Researcher: The target is a DUF971 domain-containing protein from Paraburkholderia, possibly just one domain of it. Its site spans strands, loops and neighbouring helices, and the binder is a 69-residue minibinder.

Target sequence: MNTPLEVRNAPDALSLVWPSGETQRFAHADLRRACPCAACRSARLGGNTLEIAEAIRVREIAPMGYGVQLVFSDGHDRGIFPWRWFEQFDARR

Starting binder: DEEEEEEEFEELLRVAEEIYEAAKRLGFTVDAEVIEDNLVAFYIDLPDGSKMNMMLVDGNLYIRLRPRQ

Predicted starting complex, target first:
Amino acid sequence: MNTPLEVRNAPDALSLVWPSGETQRFAHADLRRACPCAACRSARLGGNTLEIAEAIRVREIAPMGYGVQLVFSDGHDRGIFPWRWFEQFDARR
Amino acid sequence: DEEEEEEEFEELLRVAEEIYEAAKRLGFTVDAEVIEDNLVAFYIDLPDGSKMNMMLVDGNLYIRLRPRQ
Repeated sequence: MNTPLEVRNAPDALSLVWPSGETQRFAHADLRRACPCAACRSARLGGNTLEIAEAIRVREIAPMGYGVQLVFSDGHDRGIFPWRWFEQFDARR
Repeated sequence: DEEEEEEEFEELLRVAEEIYEAAKRLGFTVDAEVIEDNLVAFYIDLPDGSKMNMMLVDGNLYIRLRPRQ
């Protein structure tokens, strides 16, 4: 399991740089829609489109060893994203 | 080893349940959920208004204390 060398919050996106040299960029709204918490996952599995404002921002980035906690501008603070989630996200597309 | 991974997941859930029940017995507001088959997240509200977030990942516990606003 790899941990990124850098996690940078830009006004419109979150950027990750990996030890391999690979970089990723995620729009803040995409991260909010993809949140792995139970409520967000349940909404997606039920076929509901999450109604997330495109103006949403990541307000807090808190690494926690195995992953990162993201707190969003809508008050959503259950965004615990394992580092593997970021690695697997592109592999699934 | 798939059999070993299933045993590890079951052990993860047992440990997570003990943590959850202990927090409840202490009077904390606690919620827990499985994020991945090796990760349980805890969301705990403390009496002083602060929050504690935890990740139980395999045999490791990662804790972040969030001061009250």

Modeller: All the structures and binding effects here are computed, not measured. Each variant is compared with its parent, the best design up to that point.

Researcher: True or false: the binder variant with E36→N and Y43→A binds less tightly than the parent.

Modeller: True, it is predicted to bind far less tightly. In the parent, E36 rests on target P82, and Y43 lies against target R78 and I80. Alanine cannot replace that ring's surface, a plausible cost, but the variant has no reliable pose to check.

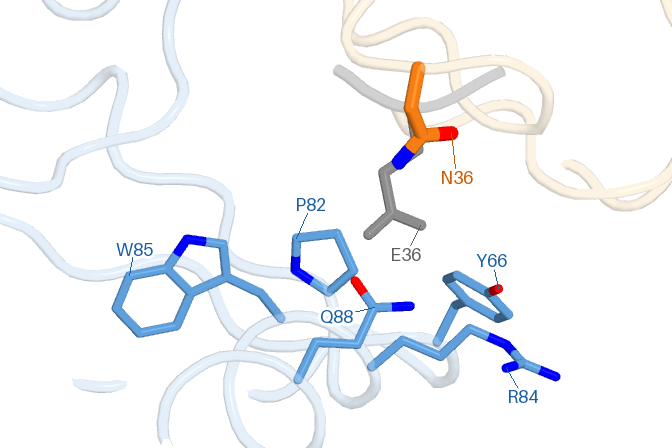
E36→N overlaid on the parent's pose near target P82 and R84, with the old side chain gray, the new one orange and target residues blue. Throughout, dashed lines are the polar contacts of just the one model drawn; some don't hold up in repeat predictions, and the text doesn't count them.

Researcher: V34→L, E36→V and R64→L: good idea or bad idea?

Modeller: Bad idea; predicted binding drops, and the pose is uncertain. Binder R64 pairs with target E60 and hydrogen-bonds to target Q69, and leucine can do neither. The other mutations, which alter residues meeting target R41 and P82, may also contribute.

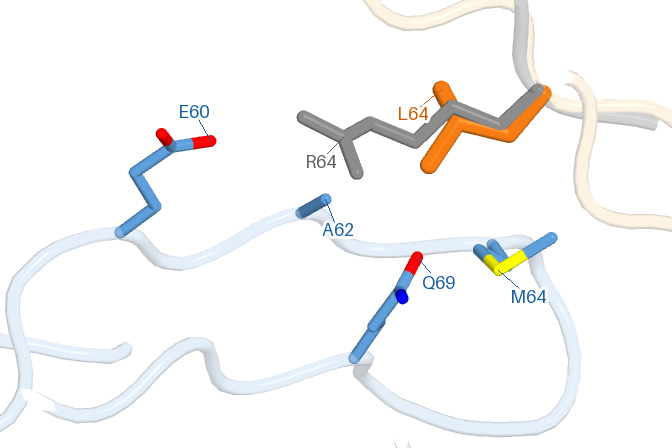
R64→L beside target E60, A62, M64 and Q69.

Researcher: How does the variant with E33→R, Y43→L and N53→D fare?

Modeller: Far worse in the predictions, with no dependable placement. Binder E33 hydrogen-bonds to the backbone of target A38, and N53 to target Q69. Arginine reverses the charge at 33 near an arginine-rich surface, and the ring at 43 is gone again. Either could hurt.

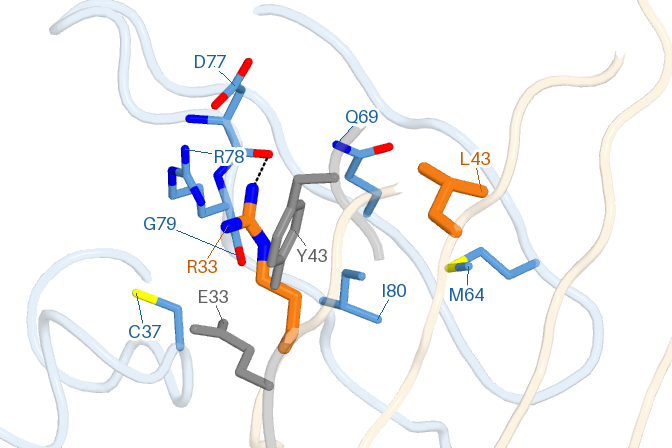
E33→R and Y43→L near target C37, R78 and I80.

Researcher: True or false: R64→K with R66→I makes a weaker binder.

Modeller: True, it is predicted to be weaker. Lysine keeps the charge at binder 64, but isoleucine cannot maintain binder R66's salt bridge to target D77. Without a trustworthy pose, that explanation is an inference.

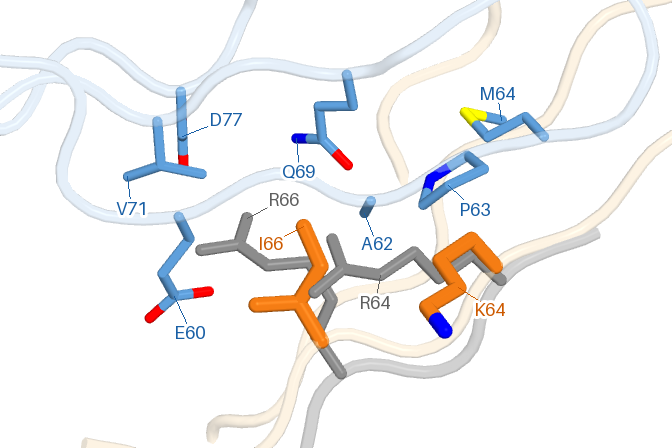
R64→K and R66→I near target E60, Q69 and D77.

Researcher: True or false: the M54→I, R64→N variant binds less tightly than the parent.

Modeller: False; it is predicted to bind far more tightly and becomes the parent. Binder N64 keeps the contacts with target M64 and Q69 but gives up target A62 and E60. Binder R66 now pairs with E60, and binder M55 reaches target G67. Perhaps the shorter side chain makes room for R66. Position 54 only grazes target M64 before and after, though its share cannot be separated.

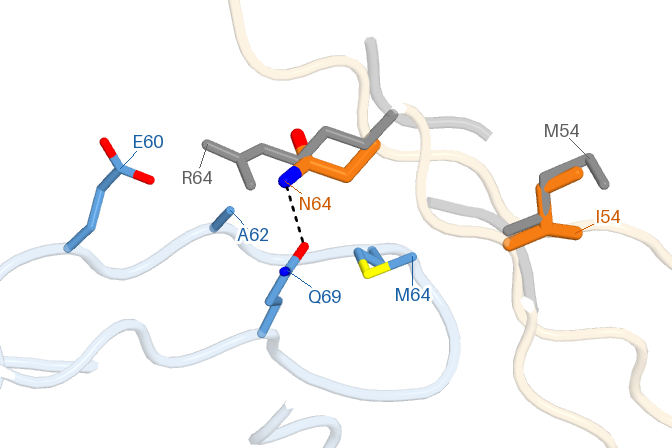
R64→N and M54→I near target E60, M64 and Q69.

Researcher: E36→M, N53→S and D58→E: good or bad for binding?

Modeller: Good; predicted affinity rises, and all three carry forward. Binder M36 trades a salt bridge with target R84 for packing across target P82, R84 and W85, a surface that may suit a flexible, nonpolar chain. S53 retains the hydrogen bond to target Q69, and E58 brushes target Y66. The gain belongs to the set, and comes despite binder E33 and V34 losing their bonds to target R78 and R41.

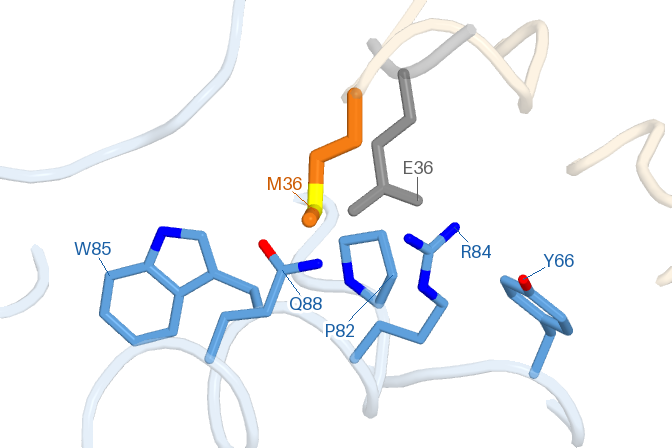
E36→M beside target P82, R84 and W85.

Researcher: How does M55→K with V57→I compare?

Modeller: It is predicted to fare much worse, and no convincing pose emerges. Binder M55 sits among target M64, Y66, G67, V68 and I80, while V57 touches that same tyrosine. Lysine would probably bury a charge in this largely nonpolar patch.

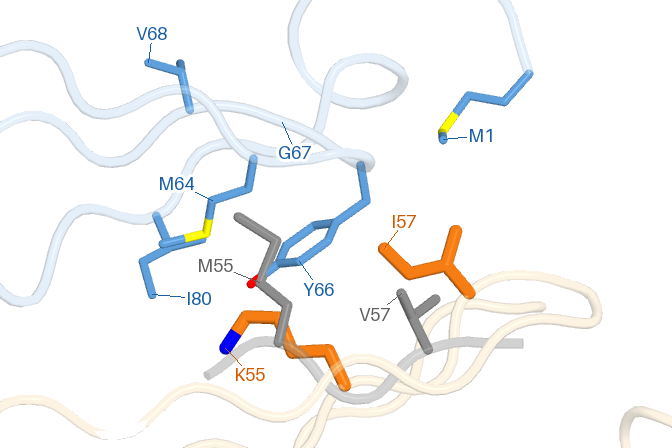
M55→K and V57→I near target M64, Y66 and I80.

Researcher: True or false: I35→L, L39→W and I63→W weaken the binder.

Modeller: True, it is predicted to be much weaker. Binder 35 shifts from target P36 and P82 to C37. W39 keeps target P82 but loses Y66, and binder 63 still hardly meets the target. Binder M36 loses its packing altogether, suggesting that the added bulk displaces this edge of the interface.

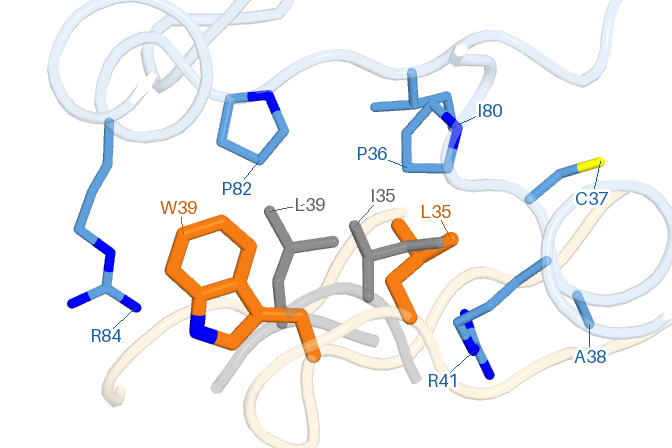
I35→L and L39→W near target P36, C37 and P82.

Researcher: True or false: the V34→T, R66→S variant binds less tightly than the parent.

Modeller: True, far less tightly by prediction, with the pose unresolved. Binder V34 only skims target R41, whereas binder R66 bridges target E60 and D77 and leans on V71. Serine has neither that reach nor that charge, making it the likelier cause.

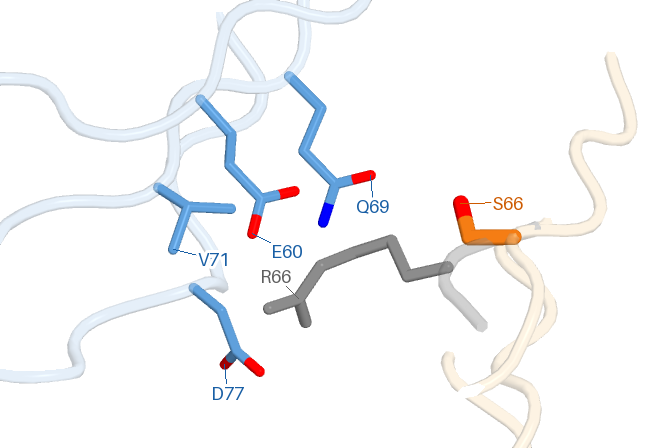
R66→S overlaid on the parent's pose near target E60, V71 and D77.

Researcher: Is combining M36→Q, E58→R and Y62→F a good idea?

Modeller: No, modelled binding drops. Binder Q36 keeps target W85 and hydrogen-bonds to Q88, but leaves P82 and R84. R58 settles against target Y66, and F62 preserves its predecessor's packing. Elsewhere, binder N38 and L39 lose target Y66, and M55 loses target I80. The new contacts apparently fail to repay those losses.

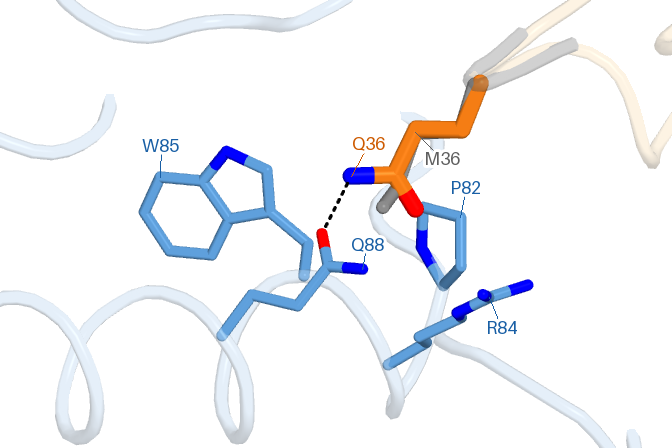
M36→Q beside target P82, R84, W85 and Q88.

Researcher: How about N38→Q with I54→L?

Modeller: It fares worse in the predictions. Binder Q38 exchanges a hydrogen bond to target Y66 for contact with target R84, which binder M36 no longer touches. The longer amide may compete for that spot. Position 54 remains marginal to the interface.

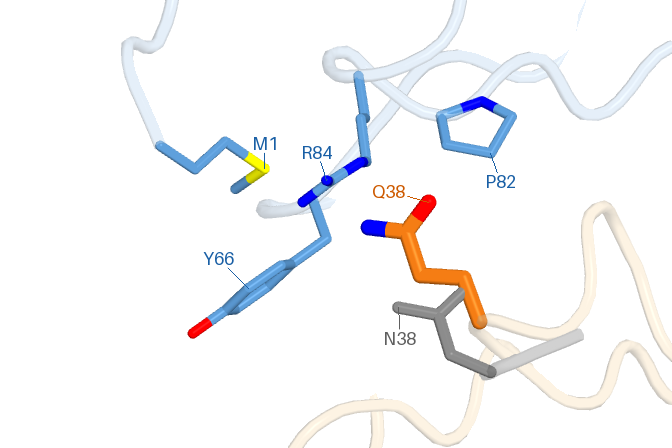
N38→Q near target Y66, P82 and R84.

Researcher: True or false: I35→V with I54→W makes a weaker binder.

Modeller: True, much weaker as computed, though the contacts do not explain it. Binder V35 still meets target P36 and P82, and W54 only grazes target M64. Tryptophan might strain the binder's own fold.

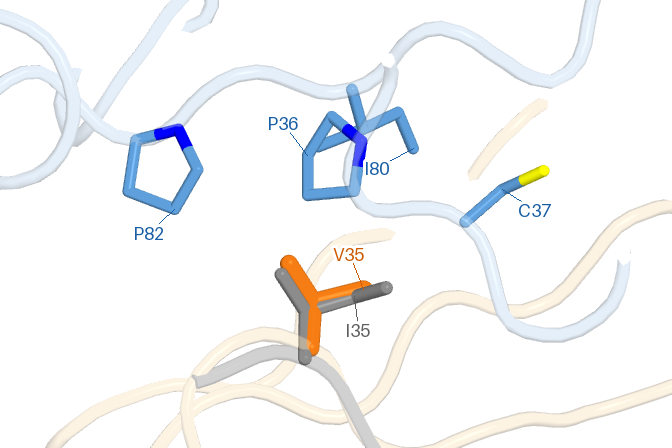
I35→V beside target P36, C37, I80 and P82.

Researcher: True or false: the M36→Y, I54→K variant binds less tightly than the parent.

Modeller: True; the predicted loss is large, and no pose is reliable. A rigid ring may fit target P82, R84 and W85 less well than methionine. Alternatively, if binder 54 faces inward, lysine would put a charge in the binder's core.

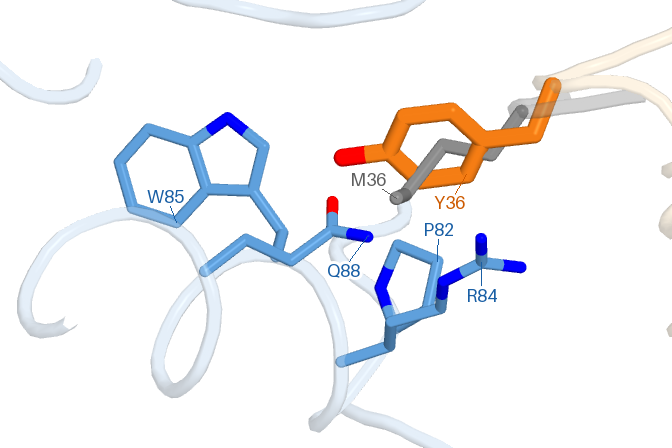
M36→Y beside target P82, R84 and W85.

Researcher: L39→V and V57→A: good idea or bad?

Modeller: Good idea; predicted affinity rises, making this the parent. Binder V39 keeps target P82 but releases Y66, which binder A57 still touches. Binder I35 gains target I80, M55 gains target P82, and E33 regains its salt bridge to target R78. Binder N38 and N64 lose target Y66 and A62, respectively. Together, the smaller side chains may let the sheet settle closer.

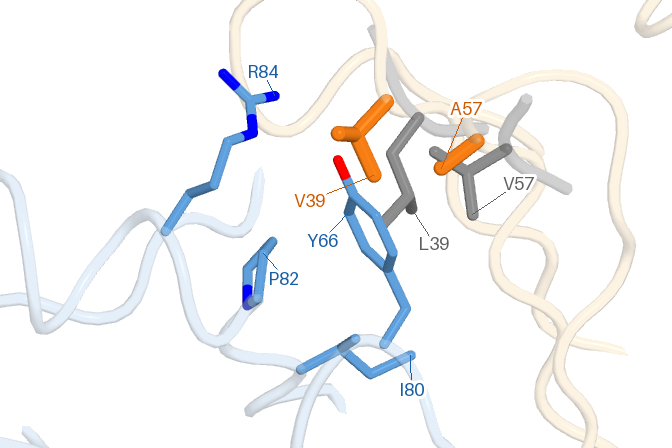
L39→V and V57→A near target Y66, I80 and P82.

Researcher: Briefly, how does the binder fare with N64→Y and Q69→N?

Modeller: Worse, according to the predictions. Binder Y64 keeps target M64, adds A62 and hydrogen-bonds to E60, but loses the hydrogen bond to target Q69, which may matter more. Shortening the binder's own Q69 removes only a faint contact with target E60.

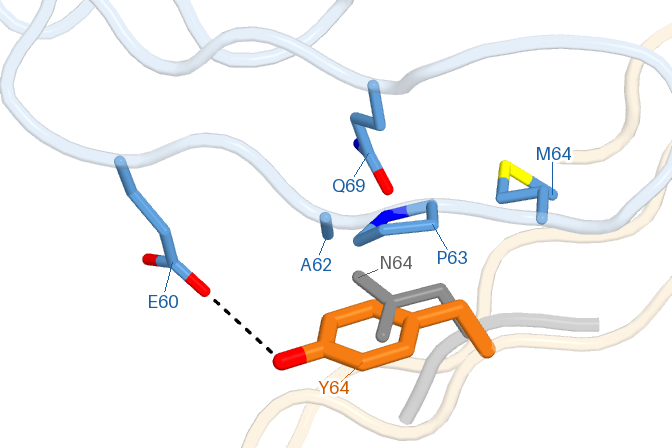
N64→Y beside target E60, A62, M64 and Q69.

Researcher: True or false: E33→L, M55→K and R66→K weaken the binder.

Modeller: True, it is predicted to be far weaker, with no credible pose. Leucine cannot form binder E33's bonds to target A38 and R78. K55 again brings charge to the nonpolar patch, and lysine at binder 66 may span target E60 and D77 less well than arginine.

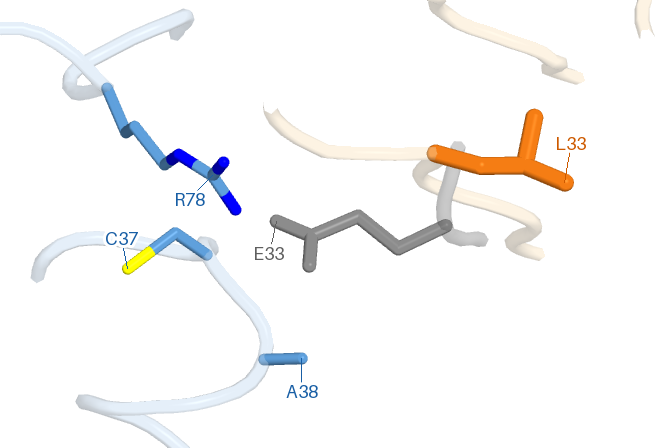
E33→L overlaid on the parent's pose near target C37, A38 and R78.

Researcher: Which design comes out best overall?

Modeller: The L39→V, V57→A variant, which also carries E36→M, N53→S, M54→I, D58→E and R64→N. It is predicted to bind far better than the starting design, and its modelled interface is well defined.

Final binder: DEEEEEEEFEELLRVAEEIYEAAKRLGFTVDAEVIMDNVVAFYIDLPDGSKMSIMLAEGNLYINLRPRQ

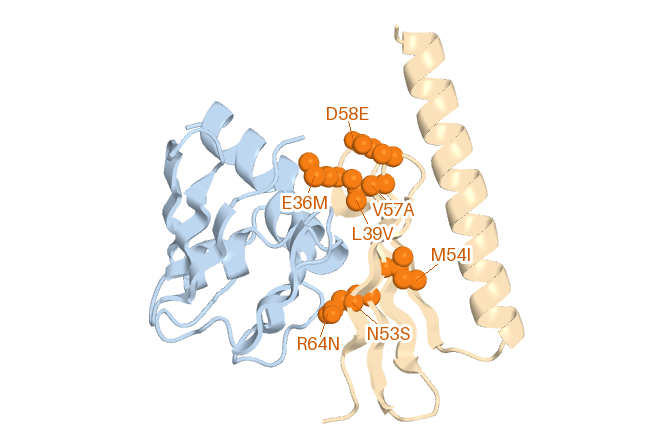
The whole final complex, with the target pale blue, the binder pale orange and side chains that differ from the start as orange spheres.

Researcher: What does this target want from a binder?

Modeller: The predictions favor a nonpolar centre with matched charges around it. Binder M55 covers target M64, Y66, I80 and P82, flanked by I35, Y43 and Y62. Flexible M36 lies across target P82, R84 and W85, and small side chains suit binder 39 and 57.

Around that centre, they favor acids at binder 31 and 33 for target R78, and basic K51 and R66 for target D77, with R66 also reaching E60. Compact polar residues at binder 53 and 64 hydrogen-bond to target Q69.

Since the mutations come in groups, individual preferences remain inferences. The predictions argue against charge at binder 54 or 55, bulky rings at 36, 39, 54 or 64, and giving up E33, Y43 or R66.